# Recognition of a minor tail protein by a nanobody

A binding site built largely from β-strands poses a double chemical problem. Exposed backbone groups need hydrogen-bond partners in the proper geometry, while the side chains between them need complementary shape and polarity. On the minor tail protein considered here, aromatic and aliphatic residues lie close to glutamates, arginines and partly polar loops, so a binder has to cover nonpolar surface without stranding charges away from water.

The target sequence: MTVTVTVIVLEEGVRRELEFTGIMSNGVEFNPKTGTLTLWEEKGKLLNSRWVVPFVSHYNVTDELQW

The starting binder, a nanobody (VHH) of 126 residues: EVQLVESGGGVVQPGGSLRLSCAASGFTFSKSPLYWYRQAAGIERELIASINRGGGTVYVKSVKGRFTISRDNSENTMYLQMNSLRAEDTGLYYCAKDEYDDDDGWYYVLVNIKYWGQGTLVTVSS

Predicted starting complex, target first:
């Protein structure tokens, strides 16, 4: 099961809004001490990859539709 | 030595399309995340899209649904397909790479860009 994660990054007053898809539903890890969000992509035949997103002020997780 | 060479920029009308290419050398292309940035006049470079080694992608909201990042590991080339272009998309478009050789197979986004191409100019005007 995968989720879409929308992330607000705020770095020195500059706001960016990012959208990550295909994230494992249990693969969203936020470290409030560093402001860093780690997003683990769904596993398959290949090595998993992750995104490391700094300066996160807000994020939202939405379940992805399936057939 | 890492080299990134952008091409495909030009002048288009609003609603038009362009496809940018980034030819890469000097590193193991298939194992590295790659980035597209753009810079409008008077503004700092901004991330617009990234693609990791597994084909996962991220986009800023302003281009999601209009731009598509892709890679062809057999040609060591990354692409940016830009559709439904708007005047605010005007700027220099840069291919970018972080400082890491990706020996652990994991990617970090939005940090430590070390290598930039020369940029290719996209102008959207009526």
């Amino acid at each position: 099961m995968t989720v879409t994660v929308t992330v607000i990054v705020l770095e020195e007053g500059v706001r960016r809004e990012l959208e990550f898809t295909g994230i494992m539903s249990n693969g969203v890890e936020f470290n409030p001490k560093t402001g860093t969000l780690t997003l683990w992509e769904e596993k398959g035949k290949l090595l998993n990859s992750r995104w490391v997103v700094p300066f996160v002020s807000h994020y939202n997780v939405t379940d992805e539709l399936q057939w | 030595e890492v080299q990134l060479v952008e091409s495909g920029g030009g002048v288009v009308q609003p609603g038009g399309s362009l496809r940018l290419s980034c030819a890469a050398s000097g590193f193991t292309f298939s194992k590295s995340p790659l980035y597209w940035y753009r810079q409008a006049a008077g503004i700092e470079r901004e991330l617009i899209a990234s693609i990791n080694r597994g084909g996962g992608t991220v986009y800023v909201k302003s281009v999601k649904g209009r731009f598509t990042i892709s890679r062809d590991n057999s040609e060591n080339t990354m692409y940016l397909q830009m559709n439904s272009l708007r005047a605010e998309d005007t700027g220099l478009y840069y291919c970018a790479k972080d400082e890491y050789d990706d020996d652990d197979g994991w990617y970090y986004v939005l940090v430590n860009i070390k290598y930039w191409g020369q940029g290719t100019l996209v102008t959207v005007s009526s």

All structures and binding effects described here are computed rather than measured. Residues are numbered sequentially along each chain, without an antibody numbering scheme. Each variant is compared with the parent sequence, meaning the best design up to that point.

## N52S

Replacing Asn52 with serine in the binder's CDR2 loop is predicted to be helpful. The starting nanobody cannot be placed on the target with confidence, whereas in the variant Ser52 hydrogen-bonds to target Glu41 and rests against target Trp51. A small hydroxyl side chain plausibly satisfies the carboxylate while leaving room for the indole ring. The replacement is carried forward.

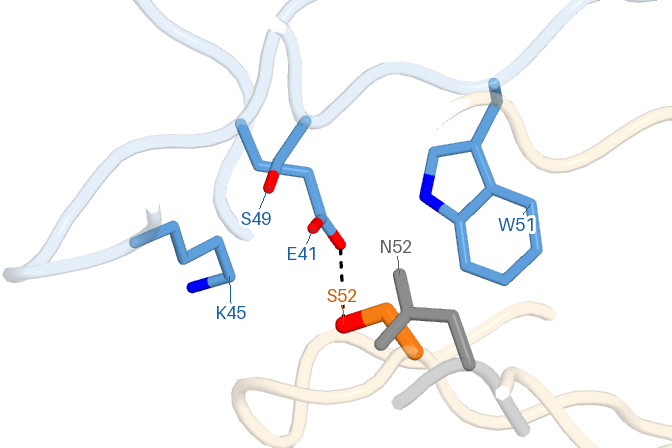
The N52S replacement, with the old side chain in gray, the new one in orange, and target Glu41, Lys45, Ser49 and Trp51 in blue. Each close-up shows one of several predicted models, with close polar atoms joined by dashes; the text follows the consensus of the predictions, so the two can differ.

## V109L

With leucine in place of Val109 in the binder's CDR3, the modelled interface improves. Both residues lie against target Phe20 and Trp51 and pair through the backbone with target Val52. The longer leucine may fill the space beside the aromatic rings more completely, although its partners are unchanged and binder Leu110 loses contact with target Arg16. Leu109 joins the parent sequence.

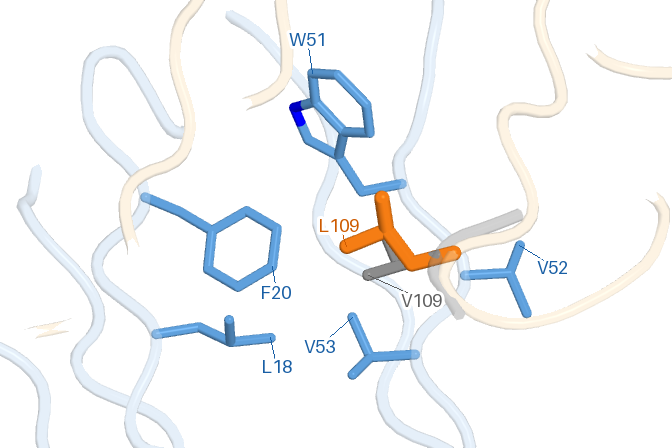
The V109L replacement beside target Leu18, Phe20, Trp51, Val52 and Val53.

## V58P

The CDR2 variant V58P scores below the parent sequence. Proline meets target Phe20 and Trp51 just as valine does, so the contacts do not explain the difference. Its ring restricts the backbone and removes an amide hydrogen, which may be unwelcome next to a residue that pairs with a target strand. Valine stays.

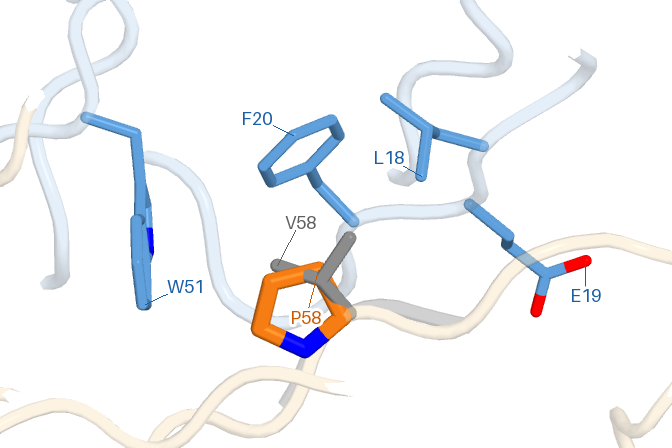
The V58P replacement with target Leu18, Glu19, Phe20 and Trp51.

## Y59G

Reducing binder Tyr59, in CDR2, to glycine is predicted to be harmful. The backbone hydrogen bond to target Glu19 survives, but binder Val60 loses its packing against target Leu18, as does binder Tyr107 against target Ser49. The tyrosine may therefore help to hold the binding surface in shape, and it is retained.

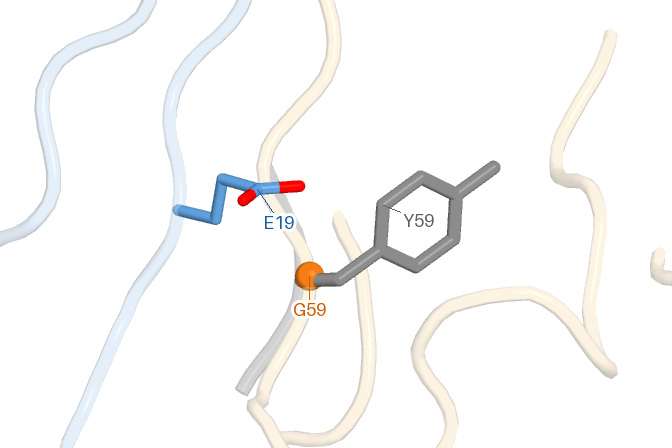
The Y59G replacement and target Glu19.

## T57P+G105S

A variant combining T57P in CDR2 with G105S in CDR3 is predicted to bind better. Binder Thr57 hydrogen-bonds to target Thr21, partly through backbone pairing, whereas proline only grazes target Glu19, Phe20 and Thr21. At binder position 105, serine preserves the backbone pairing with target Arg50, adds a hydrogen bond to the backbone of target Asn48, and lies against target Ser49.

The serine's new contacts may outweigh the lost bonds, or proline may usefully stiffen its loop. Neither replacement is tested alone, so neither can take the credit. Both are carried forward.

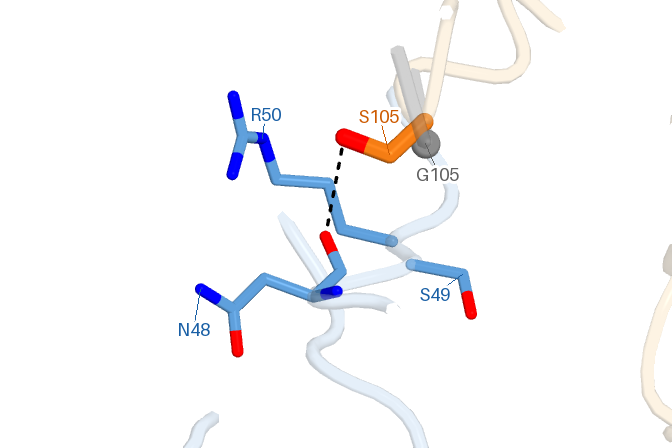
The G105S replacement beside target Asn48, Ser49 and Arg50.

## S52N

Returning binder position 52 to asparagine gives a variant that scores far below the parent sequence. Where serine engages target Glu41 and Trp51, asparagine again leaves the complex without a reliable arrangement. The intervening replacements apparently cannot make up for the serine, which is kept.

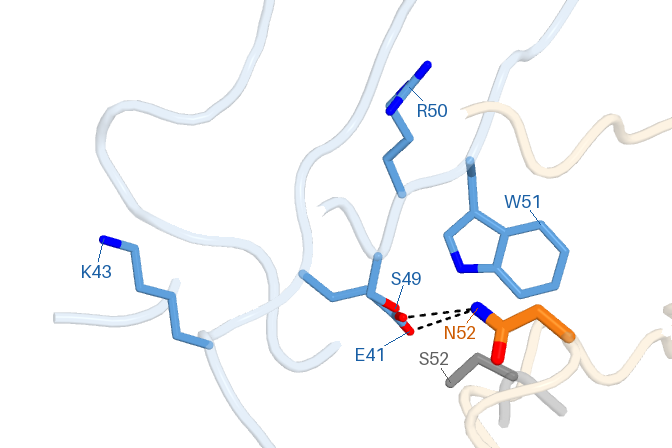
The S52N replacement with target Glu41, Lys43, Ser49, Arg50 and Trp51.

## G56Q

When glutamine replaces Gly56 in CDR2, the modelled interface deteriorates sharply. Glycine makes only glancing contact with target Glu41 and Trp51. Glutamine presses against that glutamate, while binder Ser105 loses its backbone bond to target Arg50. Making room for a side chain here may displace the binder, and the replacement is dropped.

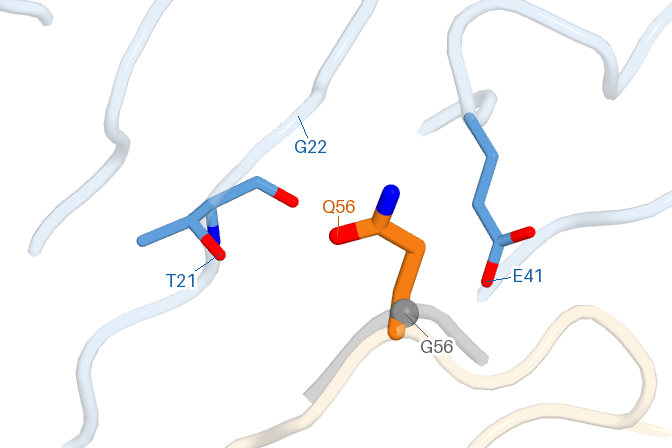
The G56Q replacement near target Thr21, Gly22 and Glu41.

## Y107L

The CDR3 variant Y107L is inferior by the score. Binder Tyr107 pairs with the backbone of target Arg50 and Val52 and leans on the intervening Trp51, but leucine scarcely reaches these residues. Binder Ser105 also loses its bond to target Arg50, and binder Leu110 leaves target Val9.

A new hydrogen bond from the backbone of binder Gly56 to target Glu41, and new packing of binder Val58 against target Leu18, do not compensate. Tyrosine remains.

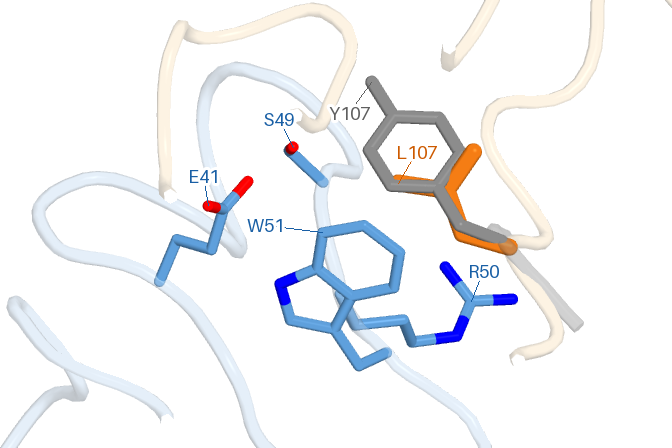
The Y107L replacement with target Glu41, Ser49, Arg50 and Trp51.

## Y107E

Glutamate at binder position 107 is predicted to bind worse than tyrosine. It keeps the backbone pairing with target Val52 and hydrogen-bonds to the backbone of target Arg50, but the packing against target Trp51 disappears, along with the bond from binder Ser105 to Arg50. Taken with the leucine result, this suggests that the aromatic ring helps seat CDR3 along the strand. The parent sequence is unchanged.

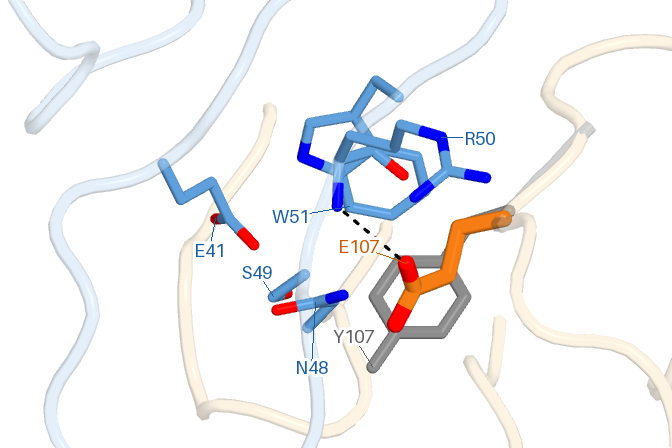
The Y107E replacement with target Glu41, Asn48, Ser49, Arg50 and Trp51.

## R53Y

Exchanging Arg53 in CDR2 for tyrosine is predicted to be harmful. Arginine merely brushes target Leu47, whereas tyrosine hydrogen-bonds to that residue's backbone and packs against both it and target Ser49. Elsewhere, binder Val60 loses target Leu18 and binder Ser105 loses its pairing with target Arg50. The local gain seems to cost more across the wider interface, and arginine is kept.

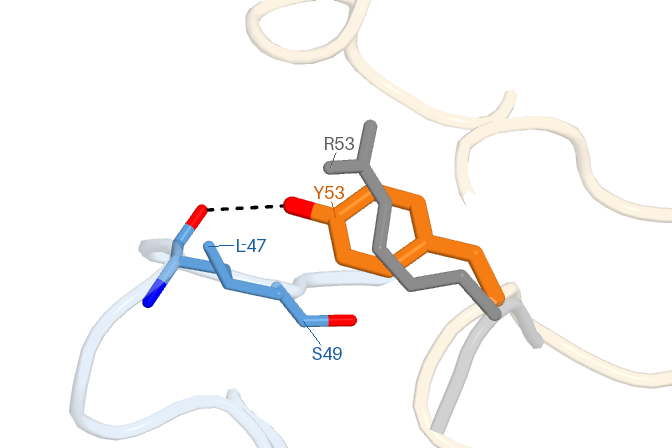
The R53Y replacement beside target Leu47 and Ser49.

## I51M

The CDR2 variant I51M scores far below the parent sequence. Isoleucine and methionine both make only marginal contact with target Trp51, so the interface offers no explanation. One possibility is that the β-branched isoleucine supports the loop from within the nanobody. Methionine is not adopted.

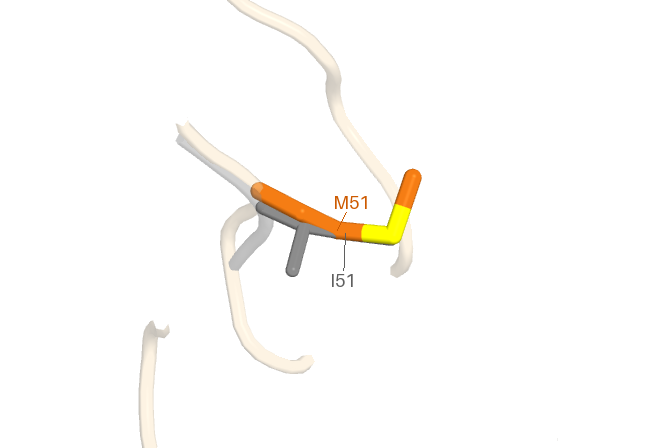
The I51M replacement, with no target residue close enough to be drawn.

## L110I

With isoleucine for Leu110 in CDR3, the binder is predicted to bind much worse. Leucine rests on the nonpolar target Val9, while its isomer meets the charged target Glu11. Binder Lys61 loses its packing with target Glu17, binder Ser105 its bond to target Arg50, and binder Leu109 its contact with target Trp51.

Leu109 gains target Leu18, and binder Gly56 bonds to target Glu41. Changes so widespread suggest that moving the branch point next to the backbone shifts the whole fit. Leucine stays.

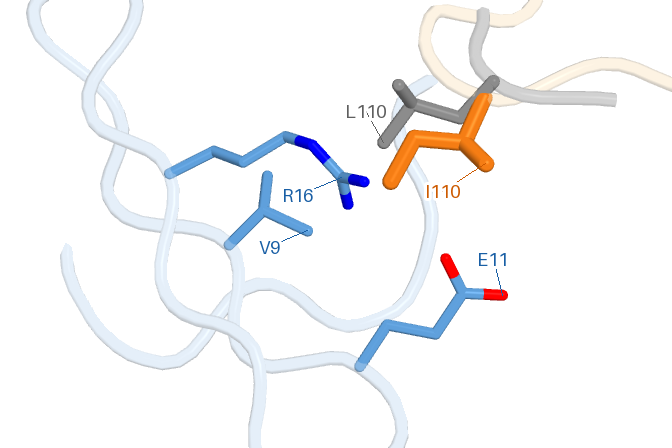
The L110I replacement with target Val9, Glu11 and Arg16.

## S52D

Aspartate at binder position 52 is greatly inferior by the score. Serine's contacts with target Glu41 and Trp51 give way to a complex that cannot be modelled with confidence. Repulsion from the glutamate may contribute, but neutral asparagine also fares badly, so size or hydrogen-bond geometry probably matters too. Serine is retained.

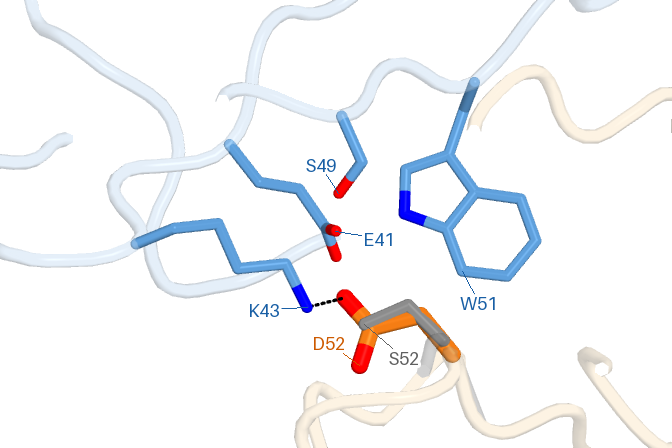
The S52D replacement with target Glu41, Lys43, Ser49 and Trp51.

## G54F

When phenylalanine replaces Gly54 in CDR2, the modelled interface improves greatly. Glycine hardly reaches target Lys43, but the phenyl ring lies against target Lys43, Gly44, Leu47 and Ser49, with no contact lost elsewhere. Lysine methylenes, a leucine side chain and flat peptide groups can together cradle a ring, and burial of this loop surface is the likely source of the gain. Phe54 enters the parent sequence.

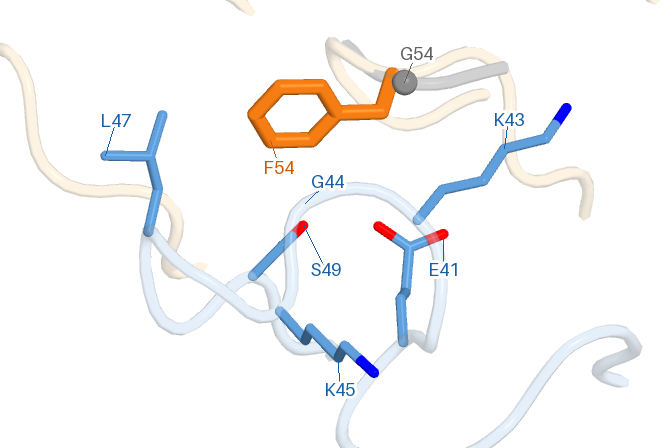
The G54F replacement among target Glu41, Lys43, Gly44, Lys45, Leu47 and Ser49.

## G56L

Leucine in place of binder Gly56 is predicted to be very harmful. The glycine's faint contacts with target Glu41 and Trp51 give way to packing against target Glu41 and Lys43, while binder Tyr107 loses its packing with target Arg50. Since polar glutamine and nonpolar leucine both fare badly, the position seems to need glycine's small size or backbone freedom. Glycine remains.

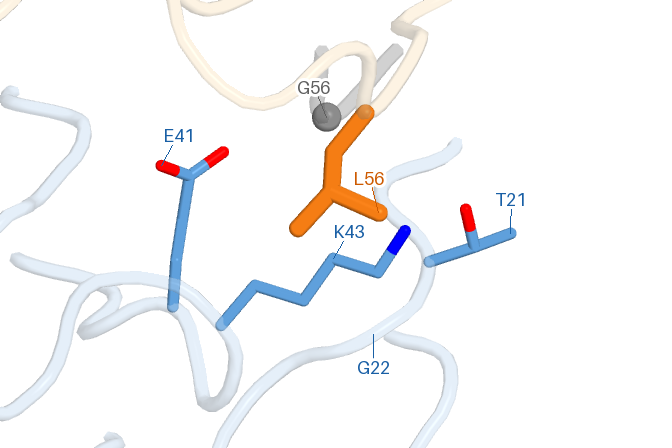
The G56L replacement near target Thr21, Gly22, Glu41 and Lys43.

## V58L

The CDR2 variant V58L is predicted to bind worse. Leucine keeps valine's contacts with target Phe20 and Trp51, and binder Leu109 even gains target Val53, so the contacts leave the result unexplained. Valine favors an extended backbone more than leucine or proline does, which could account for both outcomes at this position. It is kept.

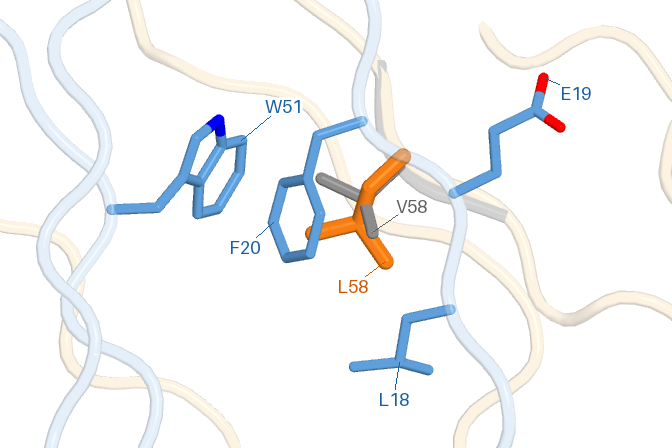
The V58L replacement with target Leu18, Glu19, Phe20 and Trp51.

## S52G

Trimming binder Ser52 to glycine makes the modelled interface deteriorate severely. The hydrogen bond to target Glu41 and the packing against target Trp51 dwindle to slight contacts, and a new bond from the backbone of binder Gly56 to Glu41 does not rescue the variant. Small size alone thus appears insufficient, and serine stays.

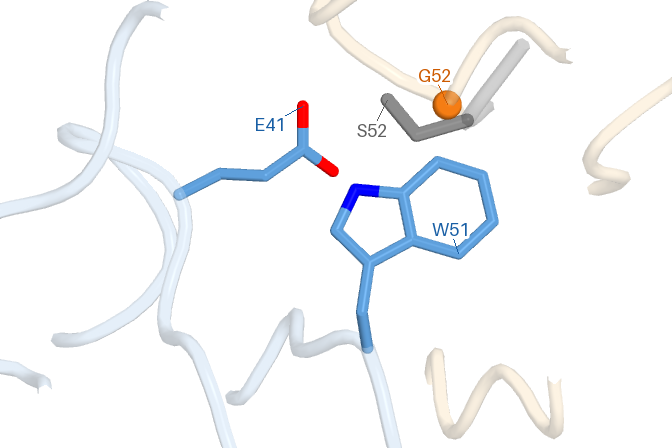
The S52G replacement beside target Glu41 and Trp51.

## Y59W

A variant with tryptophan for binder Tyr59 scores below the parent sequence. Backbone pairing with target Glu19 persists, but binder Leu110 loses the contact with target Arg16 that it has by now regained. As with glycine, the loss appears elsewhere, suggesting that tyrosine's particular shape supports the binding surface indirectly. Tryptophan is not carried forward.

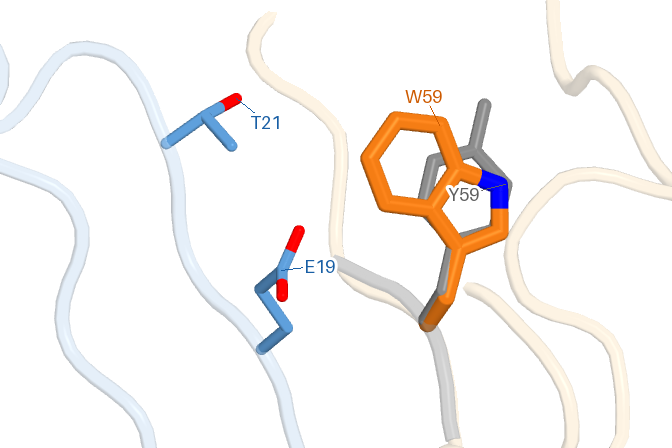
The Y59W replacement with target Glu19 and Thr21.

## N52S+G54F+T57P+G105S+V109L

The best design overall carries these replacements, scores far above the starting nanobody, and has a confidently modelled interface.

Its sequence: EVQLVESGGGVVQPGGSLRLSCAASGFTFSKSPLYWYRQAAGIERELIASISRFGGPVYVKSVKGRFTISRDNSENTMYLQMNSLRAEDTGLYYCAKDEYDDDDSWYYLLVNIKYWGQGTLVTVSS

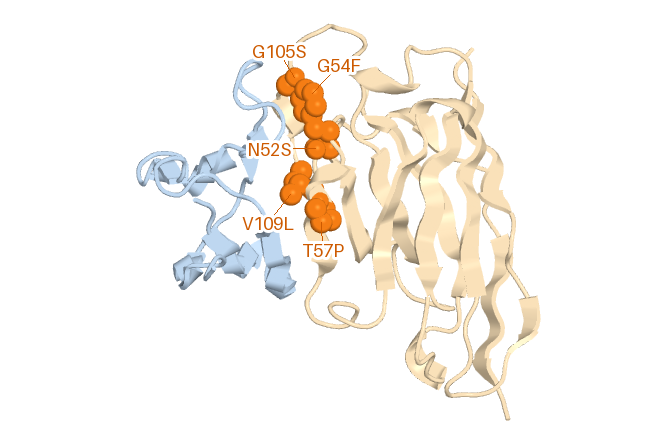
The final complex, with the target in pale blue, the binder in pale orange, and side chains that differ from the start as orange spheres.

## What this target asks of a binder

The predictions favor backbone pairing along both target strands that flank the aromatic patch. Binder Tyr59 and Lys61 pair with target Glu19 and Glu17, while binder Ser105, Tyr107 and Leu109 pair along target Arg50 and Val52. Between them, target Phe20 and Trp51 are covered by aliphatic binder residues, preferably valine at 58 and leucine at 109. The tryptophan also meets binder Ser50 and the aromatic Tyr107.

In CDR2, the favored side chains are a small hydroxyl at 52, for target Glu41, and a phenyl ring at 54, for the target loop from Lys43 to Ser49. At the margins, binder Leu110 covers target Val9 and Arg16. Binder Trp106 and Tyr108 lie against target Val52, and framework Lys61 and Lys64 form salt bridges with target Glu17 and Glu19, although no variant tests these residues.

The predictions disfavor asparagine, aspartate or glycine at binder position 52, bulk at 56, loss of the ring at 107 and tyrosine at 53. Even conservative replacements of binder Ile51, Val58, Tyr59 and Leu110 are predicted to be harmful. Added contacts appear most useful when they leave the pairing and packing along the target's strand from Arg50 to Val52 undisturbed.